# Fitting a small helical binder to a greasy groove edged with positive charge

The target is an acetyltransferase of the GNAT family from Clostridium, a family whose members transfer an acetyl group from acetyl-coenzyme A. The site is largely helical. F90, I93, F99, V102, I103, V106, I109, L110, I113 and F114 give it a broad hydrophobic surface, while R107, H30 and R97 add positive or polar groups beside it. A binder must therefore bury oily side chains without wasting the chance to answer the charge.

The starting binder is a 63-residue bundle of short helices. Its helix 1 meets the target around L110 and F114, helix 2 runs past R107 and I103, and helix 3 covers F90, V102 and V106. Every structure here is a model, and every reported effect on binding comes from a computed interface score, not an experiment. Whether any of these proteins binds is unknown.

Target sequence: MRNIEITNGCSEDAPSIAALIYETEEYPEHEWGPYPKEKIIKKLEQLVQVKGNRYSYDRTKVIKIDNKVVGVLLTLRGNEIRKLTYNTYFKFIDFDRSFKNVICNVRNILSYIFFKECNINEYYIANLAVDKEYREFGIGKTLLEEAEDLAKEKGYNKISLLAKDRGIVRYYKKFKYNLENMNHLKMVKFI

Starting binder sequence: MSMSKEALELLAAMMRAAEDEDEDEIDDLFEEMDPRDMDAFFEFLKENAGTNPEEVVIEALFS

In each section, a mutant is compared with the parent, the best-ranked design up to that point.

## D27W

The mutant with the single change D27W ranked far worse than the parent, which was kept. In the parent, D27 on helix 2 lay against the target's I103 and formed a salt bridge with its R107. With tryptophan there, the model could not place the binder reliably, so no new contacts can be read. A likely reason is that a large, neutral side chain cannot replace the negative charge that had paired with R107.

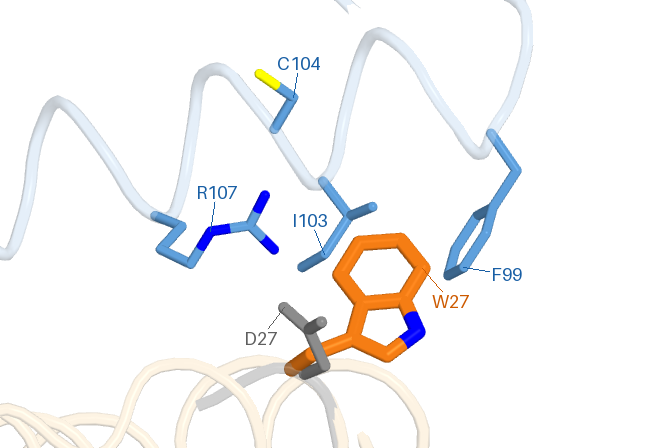
The binder change D27W, with the old side chain in gray, the new one in orange and target residues F99, I103, C104 and R107 in blue; the mutant is laid onto the parent's pose. Only one of the repeated predictions is pictured each time, with dashes for its possible hydrogen bonds; some don't hold up in repeat predictions, and the text doesn't count them.

## E19R and E54Y

Changing E19 to arginine and E54 to tyrosine together gave a mutant that was predicted to bind better, and it became the new parent. On helix 1, residue 19 touched the target's F114 both before and after. On helix 4, E54 had only grazed I113 and F114, and Y54 made no lasting contact. Binder M15 also gained contact with the target's L110. These contacts do not explain the gain, and the two changes cannot be credited separately.

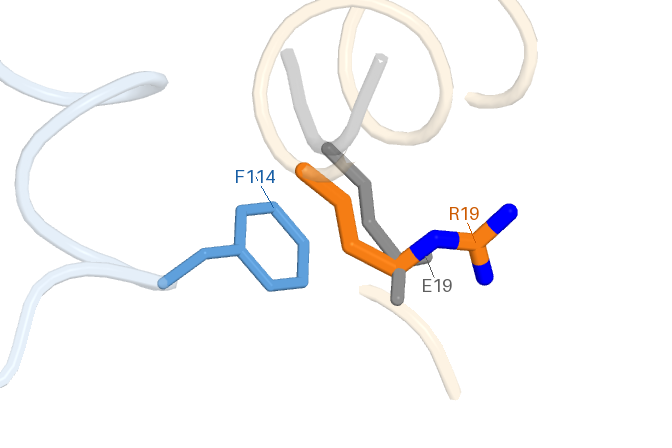
The binder change E19R beside target residue F114.

## A49L

The A49L mutant outperformed its parent in silico and took its place. A49 sits in the loop before helix 4, where it had touched the target's Y86 and formed a hydrogen bond to it through the binder's own backbone. That hydrogen bond was absent from the new model, but L49 reached Y86, F90, I109 and I113. The larger hydrophobic side chain probably paid for the loss by covering more of the oily surface.

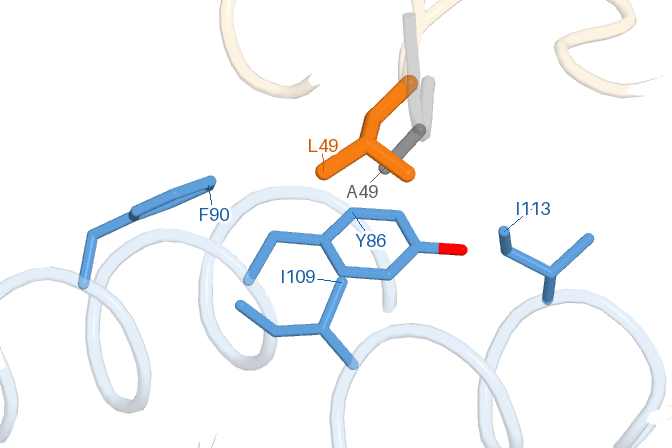
The binder change A49L among target residues Y86, F90, I109 and I113.

## F42I

Replacing F42 with isoleucine produced a mutant that ranked better than the parent, and the change was carried forward. F42, on helix 3, had rested against the target's I93, V102 and V106; I42 was modelled against F90 instead. Nearby contacts were reshuffled: binder P35 and M38 gained F99, while F30 lost F99 and picked up R107. The smaller side chain may have eased the fit of helix 3, though the contacts alone do not prove it.

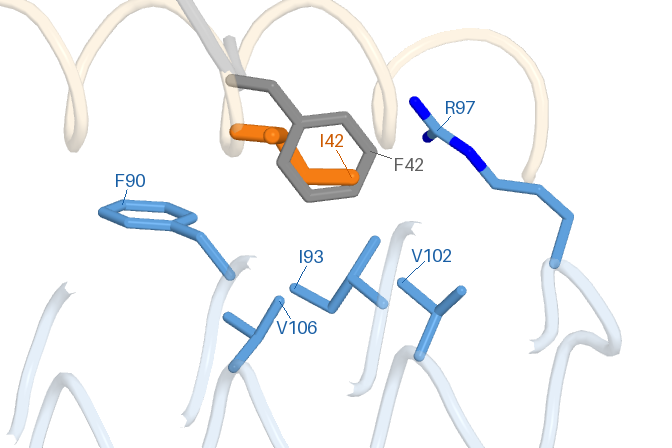
The binder change F42I with target residues F90, I93, R97, V102 and V106.

## M38L

The M38L mutant ranked about level with the parent, so the parent stayed. On helix 3, both the old methionine and the new leucine lay against the target's F99 and V102. Neighbouring I42 exchanged its contact with F90 for one with V102. The near-neutral result is what one might expect when one uncharged, hydrophobic side chain replaces another of similar size.

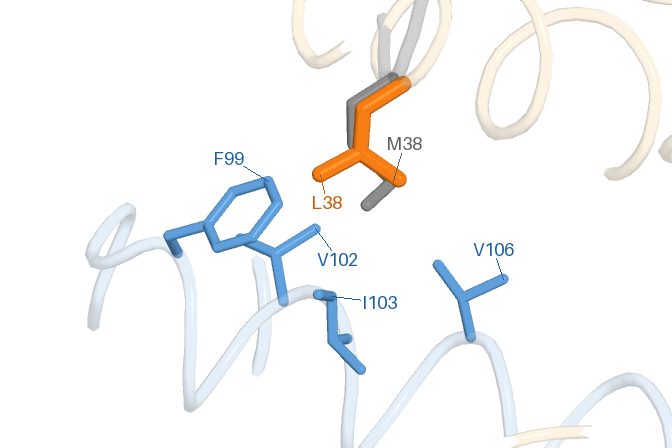
The binder change M38L near target residues F99, V102, I103 and V106.

## M14Q

With M14 changed to glutamine, the mutant was predicted to bind far worse, and the parent was retained. M14 on helix 1 had packed against the target's L110, whereas Q14 made only marginal contact with it. Binder P35 also lost its contact with F99. A polar side chain is a poorer partner for leucine, but the predicted drop looks larger than one weakened contact readily explains.

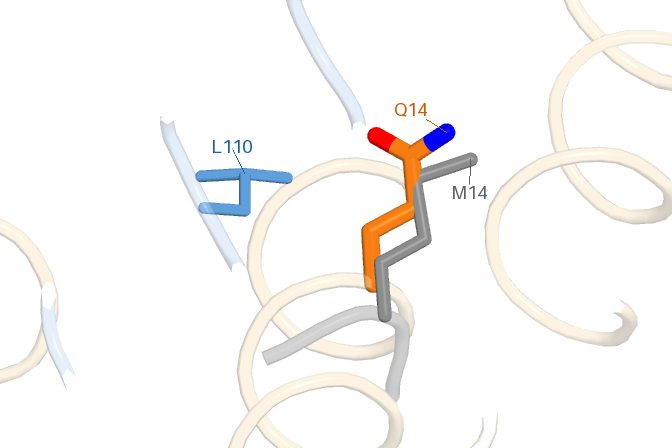
The binder change M14Q beside target residue L110.

## E21L, E23Q, M38R and P53Y

This mutant combined E21L, E23Q, M38R and P53Y, and it ranked far worse than the parent, which remained in place. The binder shifted on the target. E23 had formed a hydrogen bond to the target's H30; Q23 formed one to R107 instead. R38 kept F99 but lost V102, while Y53 still met I113, as P53 had. L21 made only slight contact with S111, in place of E21's slight contacts with N183 and H184. One plausible contributor is the charge that M38R brought to a hydrophobic patch, but the four changes were not separated.

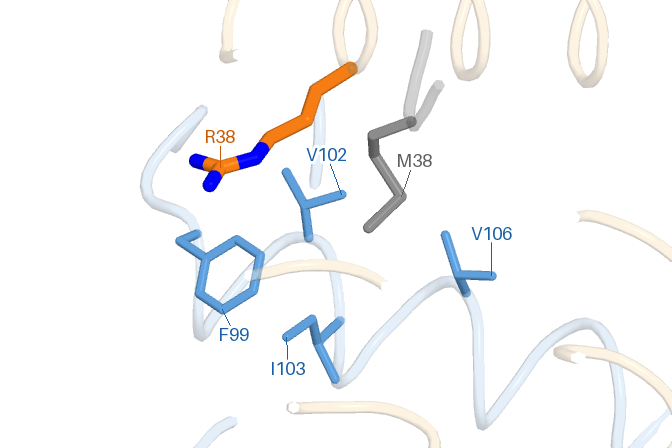
The binder change M38R with target residues F99, V102, I103 and V106.

## E23P and F30L

Pairing E23P with F30L gave a mutant that underperformed the parent in silico, so neither change was kept. Both residues are on helix 2. E23 had bonded to the target's H30, while P23 touched R107 without that hydrogen bond. L30 preserved F30's contacts with I103, V106 and R107. Proline's side chain can neither form a hydrogen bond nor carry a charge, which may have hurt, but this pair alone cannot assign the loss.

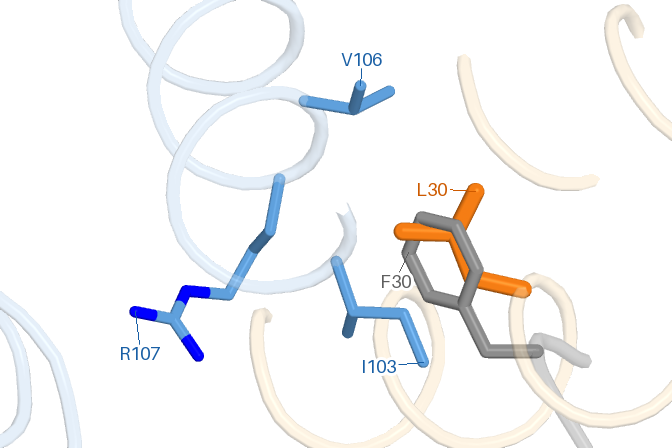
The binder change F30L with target residues I103, V106 and R107.

## M15V

The M15V mutant was predicted to bind worse than the parent, which was kept. M15, on helix 1, had packed against the target's L110 and F114; V15 retained only F114. Binder L11 newly touched L110, and E23 and D27 gained contacts of their own, yet the ranking still fell. The shorter valine probably reaches too little of this hydrophobic surface.

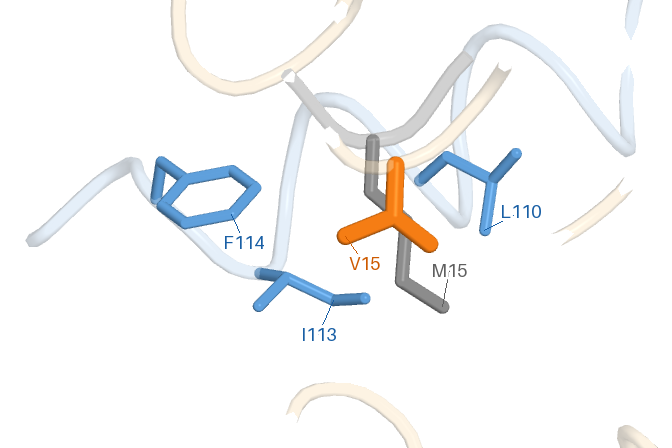
The binder change M15V near target residues L110, I113 and F114.

## K5R

Exchanging K5 for arginine left the mutant ranked about the same as the parent, and the parent stayed. Residue 5 is on helix 1, and neither side chain made lasting contact with the target. Both are positively charged, so a change this conservative, away from the interface, would be expected to matter little.

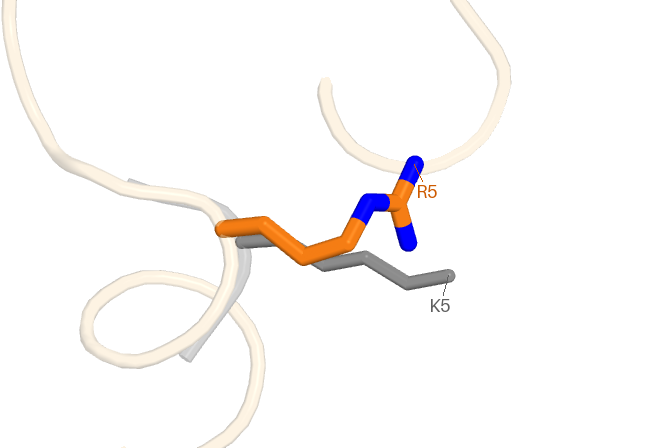
The binder change K5R, with no target residue close enough to be drawn.

## M15V and F30L

The mutant carrying M15V and F30L ranked worse than the parent, and neither change was adopted. As when it was tried alone, V15 kept the target's F114 but lost L110. L30 again held I103, V106 and R107. Binder E23 gained contact with R107 and a hydrogen bond to S111, while A18 lost L110. The shorter reach of valine remains a reasonable explanation, since M15V had also ranked worse by itself; the effect of F30L is still not isolated.

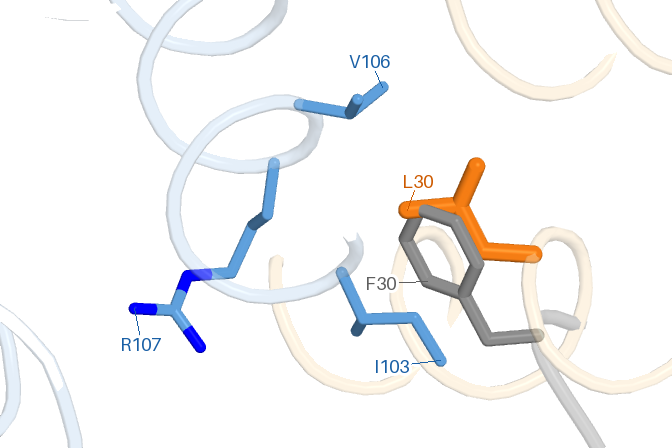
The binder change F30L, made here alongside M15V, with target residues I103, V106 and R107.

## E23D, F30L, L49V and V56A

Together, E23D, F30L, L49V and V56A gave a mutant that roughly matched the parent, which was not replaced. D23 kept the hydrogen bond to the target's H30, added one to S111 and touched R107. L30 retained F30's contacts. V49 held on to Y86 and I113 but gave up F90 and I109, and residue 56 on helix 4 made no lasting contact in either version. Keeping the acidic charge at position 23 may have offset the smaller side chain at 49, though the group does not show which changes helped or hurt.

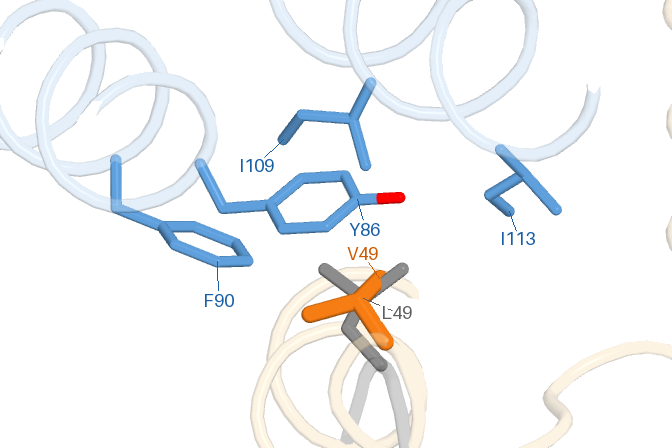
The binder change L49V with target residues Y86, F90, I109 and I113.

## M14K, E23R, P35D and L49Y

The combination of M14K, E23R, P35D and L49Y ranked far worse, leaving the parent unchanged. In the parent, M14 met the target's L110, E23 bonded to H30, P35 touched F99, and L49 covered Y86, F90, I109 and I113. The mutant's placement was too uncertain for its new contacts to be read. Putting charge at positions 14 and 35, where hydrophobic residues had met hydrophobic partners, is a plausible problem, but blame cannot be divided among the four.

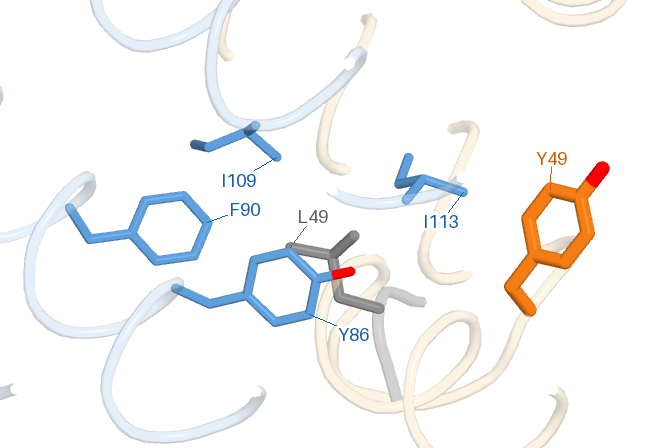
The binder change L49Y with target residues Y86, F90, I109 and I113, the mutant being laid onto the parent's pose.

## E23P

On its own, E23P made a mutant that was predicted to bind worse than the parent, so glutamate was kept. E23's hydrogen bond to the target's H30 disappeared, and P23 had only a fleeting contact with R107. The simplest inference is that this position benefits from a polar, acidic side chain, which proline cannot supply.

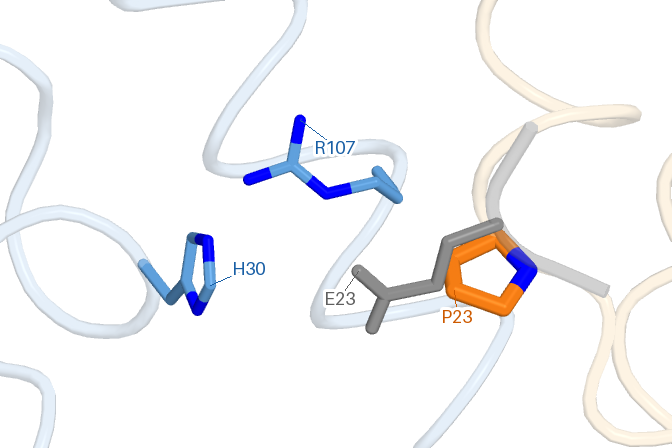
The binder change E23P near target residues H30 and R107.

## M14Q, F30L, M38L and F41T

Combining M14Q, F30L, M38L and F41T yielded a mutant that outperformed the parent in silico, and all four changes were carried forward. Q14 this time packed against the target's L110. L30 kept I103, V106 and R107 and added L110, while L38 held F99 and V102. T41, on helix 3, only brushed V106, where F41 had made no lasting contact. Binder E23 gained R107 and a hydrogen bond to S111, and D27 gained contact with R107. These extra polar contacts may have contributed, but no single change can take the credit, and M14Q had ranked far worse alone.

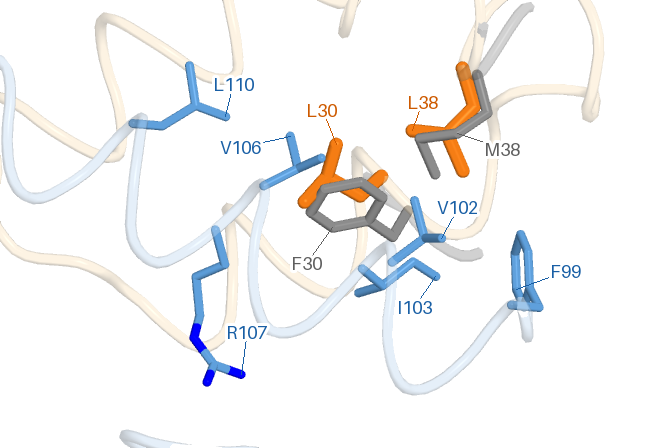
The binder changes F30L and M38L with target residues F99, V102, I103, V106, R107 and L110.

## L30I, E31R, L45V and L49F

The mutant with L30I, E31R, L45V and L49F ranked far worse than the parent, which was retained. I30 kept all of L30's contacts. R31 made weaker contact with the target's I103 than E31 had. V45 exchanged F90 for Y86 while keeping I109, and F49 lost I109 and I113 but touched K83. Binder E23 and D27 both lost contact with R107. Adding positive charge to the helix that faces R107 may have been unfavorable, although the four effects remain entangled.

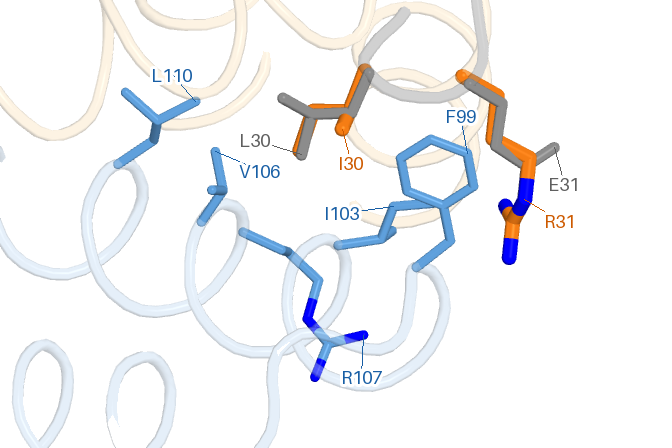
The binder changes L30I and E31R with target residues F99, I103, V106, R107 and L110.

## R19Y, T41K, I42Y and L45W

Making R19Y, T41K, I42Y and L45W together gave a mutant that was predicted to bind far worse, and the parent stood. There, R19 touched the target's F114, T41 grazed V106, I42 packed against F90, I93 and V106, and L45 met F90 and I109. No trustworthy placement emerged for the mutant, so its contacts are unknown. Large aromatic rings at 42 and 45 may have been too bulky for closely packed positions, but the responsible change was not isolated.

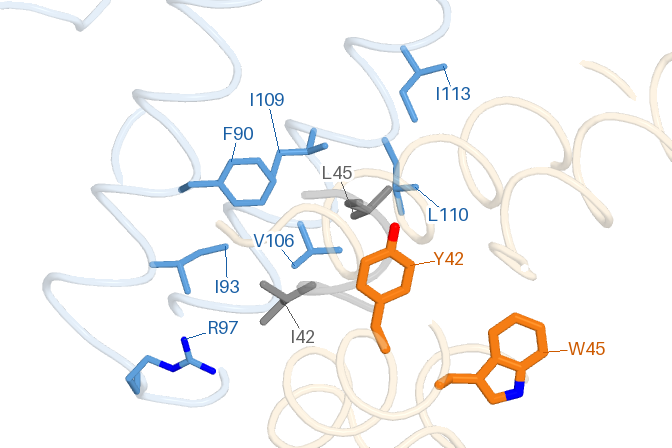
The binder changes L45W and I42Y with target residues F90, I93, R97, V106, I109, L110 and I113, the mutant being laid onto the parent's pose.

## The best-ranked design

The last parent, the design carrying M14Q, F30L, M38L and F41T, was the best overall. It ranked far better than the starting binder, and its interface was modelled with confidence. It also contains E19R, F42I, A49L and E54Y.

Final binder sequence: MSMSKEALELLAAQMRAARDEDEDEIDDLLEEMDPRDLDATIEFLKENLGTNPYEVVIEALFS

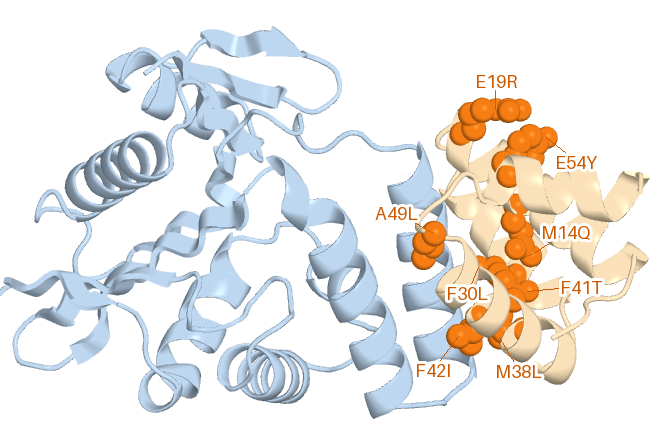
The whole final complex, with the target in pale blue, the binder in pale orange and the side chains that differ from the start as orange spheres.

## What this target wants from a binder

The predictions favor hydrophobic side chains of well-chosen size over the target's oily surface. Position 49 has the clearest gain: leucine beat alanine on its own. Valine appeared there only in a neutral group, and tyrosine and phenylalanine only in groups that ranked far worse. At 15, methionine is favored over the shorter valine. At 42, isoleucine is favored over phenylalanine. Leucine and methionine look interchangeable at 38, and leucine at 45 is best left alone, since its replacements appeared only in poorly ranked groups.

Helix 2 should answer the target's R107 and H30 with acid. Aspartate at 27 is strongly favored over tryptophan, and glutamate at 23 over proline. Aspartate at 23 was tolerated within a neutral group, while glutamine and arginine appeared only in groups that ranked far worse.

Some lessons stay conditional. Glutamine at 14 ranked far worse alone yet belongs to the best design, so its effect seems to depend on its neighbors. Leucine at 30 preserved phenylalanine's contacts but was never tested alone, and the gain seen with arginine at 19 came together with tyrosine at 54. The predictions advise against crowding the packed positions or losing the acids that face R107, and they give reason for caution about placing charge on the hydrophobic patch.